# Supplementary Note: Stepwise changes to a nanobody against a DUF465 domain-containing protein

Target, DUF465 domain-containing protein: MSFSPRMEETEVLRVKLEMLRREHRDLDEAIQALDARGTGDMLMIRRLKKQKLMLKDQIAAIADRILPDIIA

Starting nanobody, the first incumbent: QVQLVESGGRLVQTGGSLRLSCAASGDTSSVDIMGWFRQAPGKEREFVAAILLDVELTYYADSVAGRFTISRDNAKNTVALQMNSLKPEDTAIYYCAAKDIRPGYPIKDYWGQGTQVTVSS

Folding the sequences together gives this model.
């Protein structure tokens, strides 16, 4: 028995979206913890914020593919 | 079960501004997306704006892009729609919506009662 290719692709994208959102959330929490400590970690915080922006871009790319169906 | 309560709809002049708010309550831990839809008399409900809450990624219908801004409020599970440069064609009942998009489950939709926005010429 085979699933519809459209249903399988959308579910794979929803799984990937959830995984990236979790990673973004974990990174955001790490950045917040480092910010609370003070100025000693400024370069590391900058690097982590860049990584967070890269994750957001990946999330946006996936969301753009599935959100029209989700929103409609 | 999630409950949504809209506020802020009223009569405003063309070119004016208005801010709508929507607060979600109940079992909100699975709410991933919040947004706004609108329905003018005799027309079908149409998408206005949405936000993916955790990353604050925003989406807009072409008809409102550049004029409306959706944002997450500091209060948990509350979103706002800032509406600027309002036009008579923006007159509608505005509905807040929330969606649970967890993989492996059907998408679940929640809707508010609506708030009336009237833009006079």
């Amino acid at each position: 028995m085979s699933f519809s290719p459209r249903m399988e692709e959308t579910e794979v994208l929803r799984v990937k979206l959830e995984m990236l959102r979790r990673e973004h959330r974990d990174l955001d929490e790490a950045i917040q913890a480092l910010d609370a400590r003070g100025t000693g970690d400024m370069l590391m915080i900058r690097r982590l914020k860049k990584q967070k922006l890269m994750l957001k871009d990946q999330i946006a790319a996936i969301a753009d593919r599935i959100l029209p169906d989700i929103i409609a | 079960q999630v409950q949504l309560v809209e506020s802020g709809g009223r009569l405003v002049q063309t070119g004016g501004s208005l801010r709508l708010s929507c607060a979600a309550s109940g079992d909100t831990s699975s709410v991933d997306i919040m947004g706004w839809f609108r329905q003018a008399p005799g027309k079908e409900r149409e998408f206005v704006a949405a936000i993916l809450l955790d990353v604050e990624l925003t989406y807009y219908a072409d008809s409102v892009a550049g004029r409306f801004t959706i944002s997450r409020d500091n209060a948990k599970n509350t979103v706002a729609l800032q509406m600027n440069s309002l036009k008579p064609e923006d007159t509608a009942i505005y509905y807040c919506a929330a969606k649970d998009i967890r993989p492996g489950y059907p998408i679940k939709d929640y809707w508010g009662q609506g708030t009336q926005v009237t833009v006079s010429s």

All structures and binding outcomes below were computed by a model; none was measured in the laboratory.

## CDR1 and the CDR3 tip

Step 1 made a single CDR1 change, I33->R. It underperformed the incumbent in silico and was dropped. I33 had rested against the target's L67. R33 still touched L67, reached I70 and hydrogen-bonded to the backbone of A63, but the modelled pose shifted, and the binder's D32 lost its salt bridge with the target's R21. A likely reason is that a long, charged side chain fitted poorly where a greasy one had been.

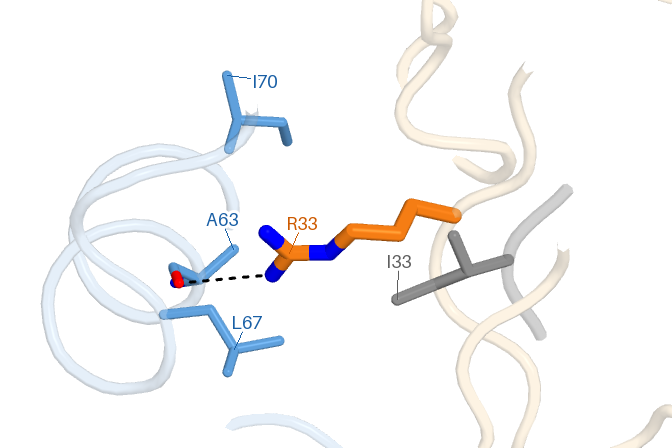
Close-up of I33->R with the target's A63, L67 and I70; the old side chain is gray, the new one orange and the target blue. The close-ups each come from a single predicted structure, whose polar contacts are dashed; the description keeps to bonds found in a majority of the models.

Step 2 changed the CDR3 tip, P103->E. Predicted binding was weaker, so the incumbent stayed. P103 had packed against the target's R14, V15 and E18; E103 kept R14 and V15 but lost E18, and the neighboring G104 lost its backbone hydrogen bond to E11. The added negative charge probably sat badly near the acidic E11 and E18.

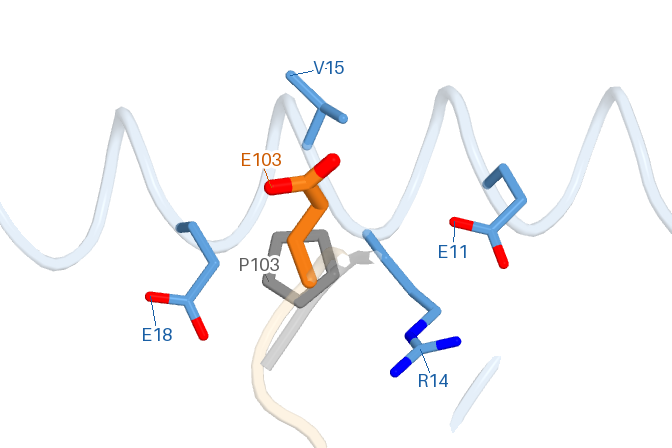
Close-up of P103->E with the target's E11, R14, V15 and E18.

## CDR2 and its neighbors

Step 3 paired L52->P in CDR2 with I107->M in CDR3. The predicted effect was strongly negative, and neither change was kept. In the incumbent, L52 lay against the target's R21 and I107 against I70. The model gave no reliable placement for the variant, so its contacts cannot be read. Proline's rigidity may have disturbed the CDR2 loop, but the two changes were not separated.

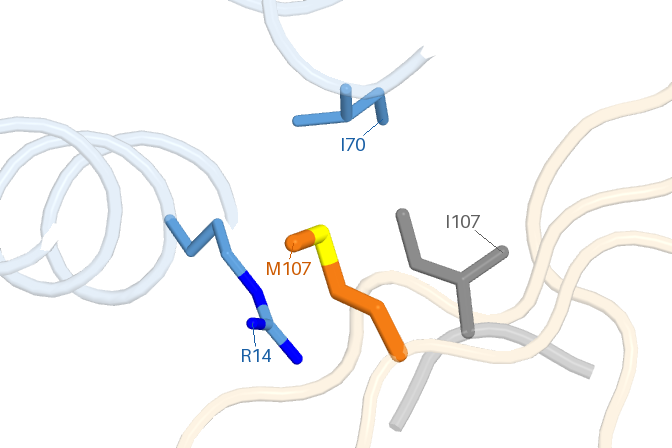
Close-up of I107->M with the target's R14 and I70.

Step 4 combined L52->I and D54->S in CDR2 with K99->T in CDR3. Predicted affinity fell sharply, and the incumbent was retained. L52 had packed on the target's R21, D54 had formed salt bridges with R21 and R25, and K99 had touched I71. The variant's pose was too uncertain to interpret. Serine carries no charge to pair with the two arginines, a plausible part of the loss.

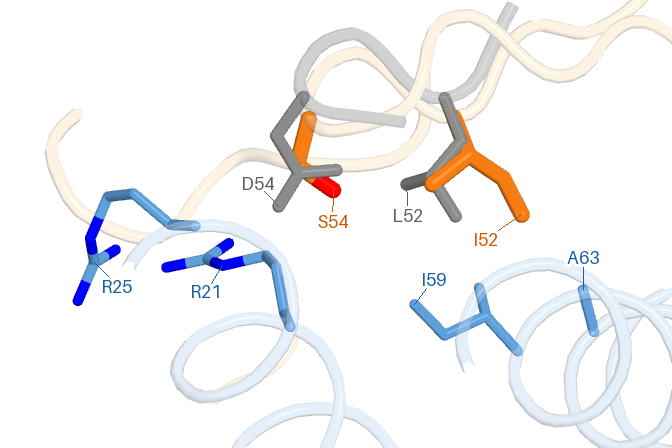
Close-up of L52->I and D54->S with the target's R21, R25, I59 and A63.

Step 5 made two CDR2 changes, D54->Q and Y59->S. Together they were predicted to diminish binding, and the incumbent was unchanged. Q54 hydrogen-bonded to the target's R21 and H24, but the salt bridges to R21 and R25 were gone. S59 no longer held Y59's contact with L67. Neutral glutamine was probably a weaker partner than aspartate for the arginines, though the serine may have contributed.

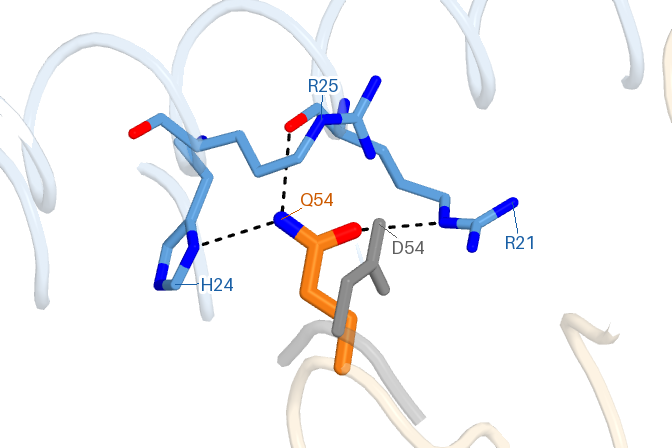
Close-up of D54->Q with the target's R21, H24 and R25.

Step 6 joined D32->S in CDR1 to L52->N and D54->S in CDR2. This trio underperformed by a wide margin in silico and was set aside. All three original residues had met the target's R21, D32 and D54 through salt bridges, with D54 also pairing with R25. No trustworthy pose emerged for the variant. Removing two negative charges from a basic patch offers a likely explanation, but asparagine's share is unknown.

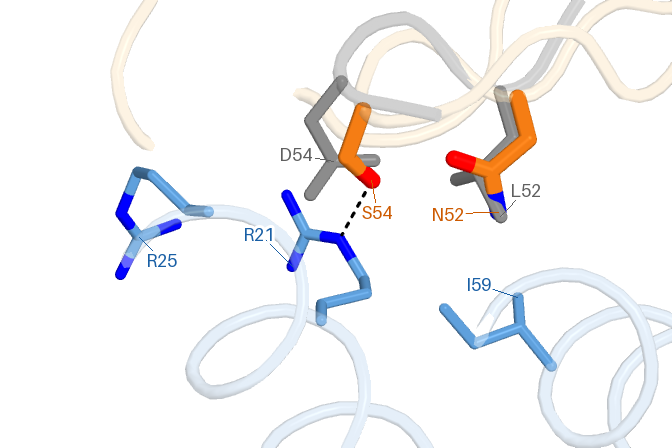
Close-up of L52->N and D54->S with the target's R21, R25 and I59.

Step 7 changed L57->R and Y59->E, both in CDR2. Predicted binding was weaker than the incumbent's, which stayed in place. L57 had covered the target's K56, I59 and A60; R57 instead formed a salt bridge with D64. E59 exchanged Y59's contact with L67 for one with I71, and its negative charge lay near D64. That like-charge proximity may have offset the new salt bridge.

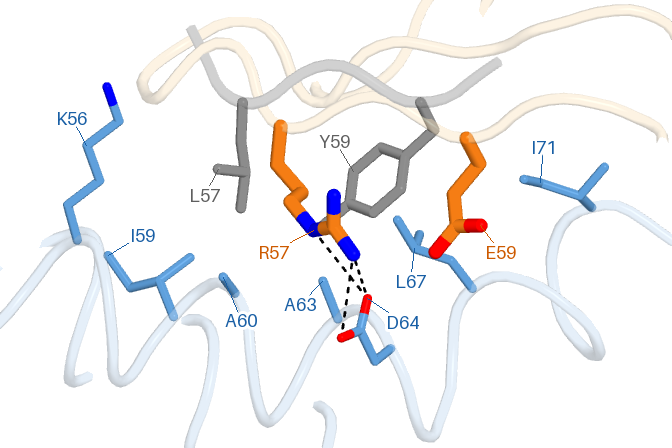
Close-up of L57->R and Y59->E with the target's K56, I59, A60, A63, D64, L67 and I71.

## CDR2 and CDR3 in combination

Step 8 placed an acid in each of two loops: V55->D in CDR2 and Y105->D in CDR3. Predicted affinity dropped steeply, and the incumbent held. V55 had packed on the target's H24 and I59 while its backbone hydrogen-bonded to K56; Y105 had used its backbone to bond to R14. The variant had no dependable pose. A charged group was probably a poor substitute for valine beside I59, but Y105->D could also be responsible.

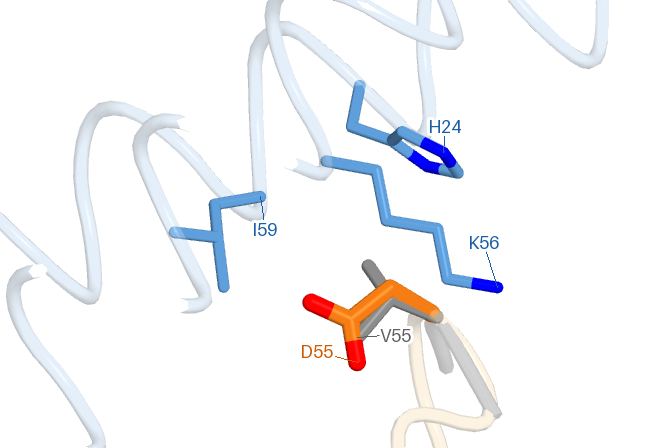
Close-up of V55->D, laid onto the earlier design's pose, with the target's H24, K56 and I59.

Step 9 changed D54->F and Y59->E in CDR2. The pair fared far worse than the incumbent in silico and went no further. F54 packed against the target's L17, R21 and I59, but D54's salt bridges with R21 and R25 disappeared. E59 made only slight contact with L67 and I71. Phenylalanine's added greasy surface apparently did not make up for the lost charge pairing, although E59 clouds that reading.

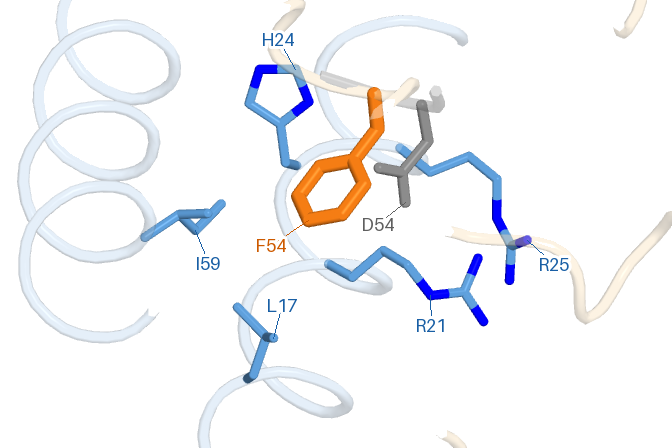
Close-up of D54->F with the target's L17, R21, H24, R25 and I59.

Step 10 combined L57->S in CDR2 with G104->F and Y105->F in CDR3. The predicted effect was negative, leaving the incumbent as it was. S57 had only faint contact with the target's K56 and A60 and none with I59. F104 kept the backbone hydrogen bond to E11 and added contact with V15, while F105 preserved the backbone bond to R14. Small, polar serine covering less of the greasy patch is the likeliest weakness.

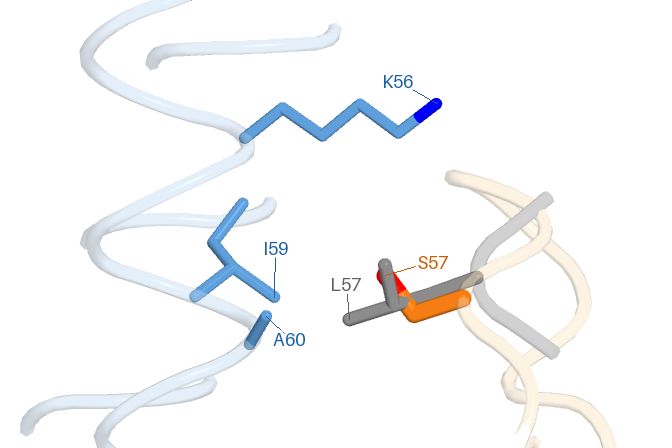
Close-up of L57->S with the target's K56, I59 and A60.

Step 11 made one CDR3 change, R102->Q. It outperformed the incumbent in silico and became the new incumbent. Before and after, the backbone at 102 hydrogen-bonded to the target's R14, so the listed contacts do not account for the gain. One possible reason is that glutamine removed a positive charge close to the equally positive R14.

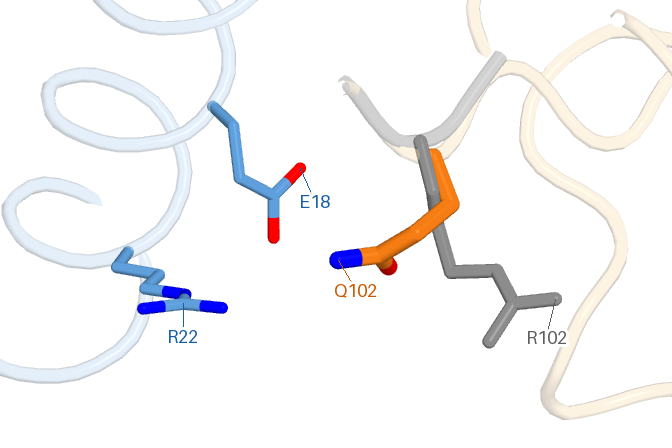
Close-up of R102->Q with the target's E18 and R22.

Step 12 built on Q102 with L57->P in CDR2 and I101->V in CDR3. Predicted binding was much weaker, and both changes were discarded. P57 touched the target's A60 but lost K56 and I59. V101 still packed on I70 without the backbone bond to R14, and the binder's Y59 lost a hydrogen bond to D64. Proline's shorter, rigid side chain probably covered the patch less well than leucine.

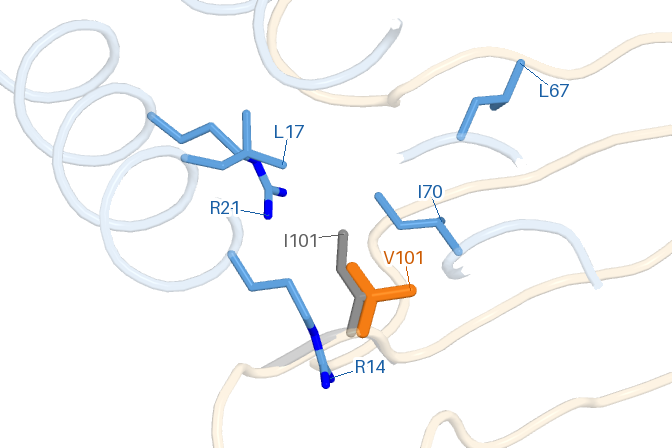
Close-up of I101->V with the target's R14, L17, R21, L67 and I70.

Step 13 tested L57->I in CDR2 with G104->Y and I107->D in CDR3. The combination was predicted to diminish binding greatly, so the incumbent remained. I57 lost contact with the target's I59. Y104 packed on V15 but gave up the backbone bond to E11, and D107 replaced I107's contact with I70 by a salt bridge to R14. Exchanging greasy contact for charge at 107 may have been costly, but no change was isolated.

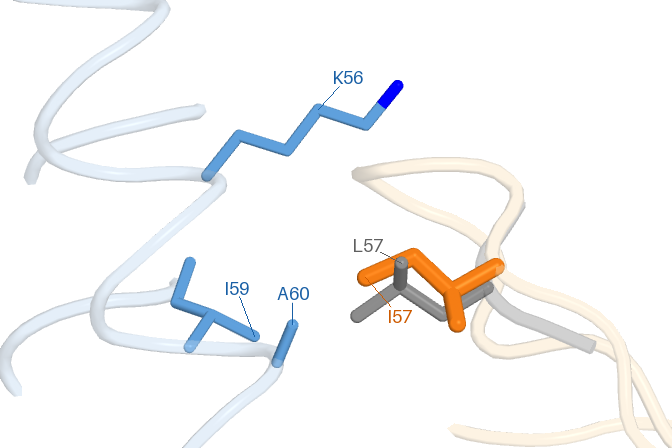
Close-up of L57->I with the target's K56, I59 and A60.

## The CDR3 tip with CDR1 and CDR2

Step 14 brought together I33->M in CDR1 and G104->Y and Y105->Q in CDR3. Predicted affinity rose, and all three were carried forward. M33, like I33, made light contact with the target's L67 and I70. Y104 kept the backbone bond to E11 and packed on E11 and V15; Q105 kept its backbone bond to R14. Q102 also gained a hydrogen bond to E18. The larger side chain at 104 plausibly helped, but the trio was tested only together.

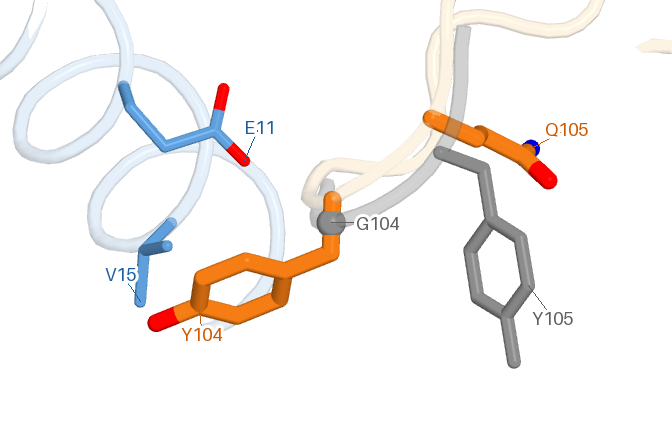
Close-up of G104->Y and Y105->Q with the target's E11 and V15.

Step 15 changed V55->S in CDR2 and Y104->K and Q105->W in CDR3. In silico, the result was far poorer than the incumbent, which was kept. V55 had packed on the target's H24 and I59, Y104 on E11 and V15, and Q105 had bonded to R14 through its backbone. The variant could not be placed with confidence. Serine's loss of greasy surface at 55 may have mattered, but so may either CDR3 change.

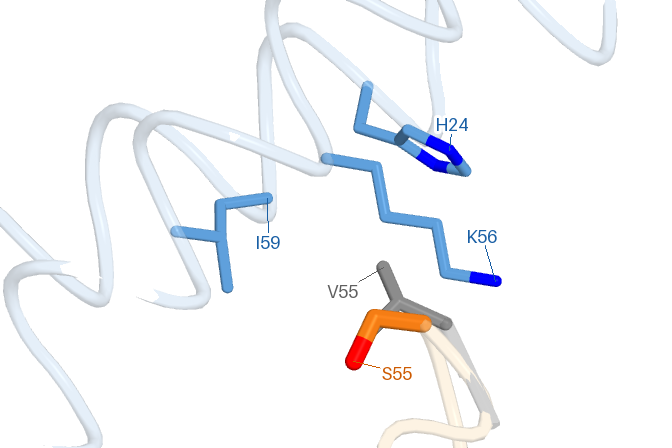
Close-up of V55->S, laid onto the earlier design's pose, with the target's H24, K56 and I59.

Step 16 changed Y104->M and D109->S, both in CDR3. The pair was predicted to boost binding and formed the next incumbent. M104 retained the backbone bond to the target's E11 and the packing on E11 and V15, and added contact with M7. Position 109 had no steady target contact before or after. Methionine's flexible, greasy side chain probably suited M7 and V15, though a contribution from S109 cannot be excluded.

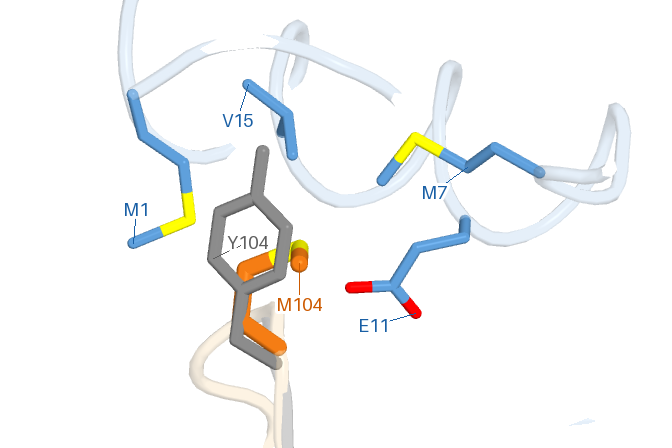
Close-up of Y104->M with the target's M1, M7, E11 and V15.

Step 17 combined Y59->W in CDR2 with K99->V and Q102->K in CDR3. Predicted binding was far weaker, and the incumbent survived. Y59 had hydrogen-bonded to the target's D64 and packed on L67, K99's side chain had bonded to the backbone of I70, and Q102 had bonded to E18. The variant lacked a reliable pose. Valine cannot form K99's side-chain hydrogen bond, one likely cause among three changes.

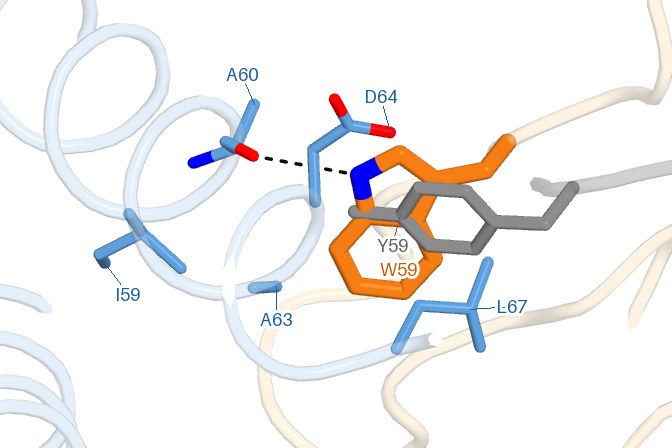
Close-up of Y59->W with the target's I59, A60, A63, D64 and L67.

## The best design and what this target wants

The best design was the step 16 incumbent, carrying M33, Q102, M104, Q105 and S109. Its predicted binding was far stronger than the starting nanobody's.

Best design: QVQLVESGGRLVQTGGSLRLSCAASGDTSSVDMMGWFRQAPGKEREFVAAILLDVELTYYADSVAGRFTISRDNAKNTVALQMNSLKPEDTAIYYCAAKDIQPMQPIKSYWGQGTQVTVSS

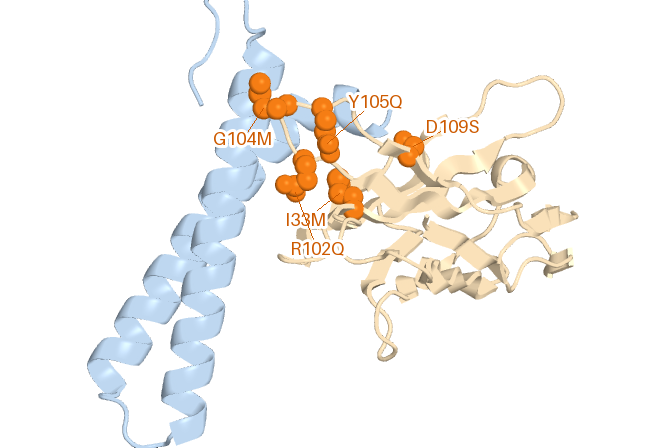
The whole final complex, with the target pale blue, the binder pale orange and the side chains that differ from the start shown as orange spheres.

The predictions favored acids at binder positions 32 and 54, facing the target's basic R21; serine, glutamine and phenylalanine at 54 all accompanied losses, though always alongside other changes. Around the target's K56, I59 and A60, they favored keeping V55 and L57. Polar, charged or proline replacements there did poorly, as did isoleucine at 57, again only in combinations. Y59, which met D64 and L67, was best left alone: serine, glutamate and tryptophan all appeared in losing sets.

In CDR3, the clearest single-change lessons were to keep P103 rather than add an acid near E11 and E18, and to prefer glutamine over arginine at 102. Position 104 appeared to want a greasy side chain that reached V15 and M7 while its backbone held E11; methionine was the best found. Position 105 worked through its backbone and accepted glutamine within a winning set. Near the target's I70, the predictions favored retaining I101, I107 and K99. At 33, methionine was acceptable in combination, whereas arginine alone was not. F37 and F47 packed on I71 but were never varied, so their importance remains untested.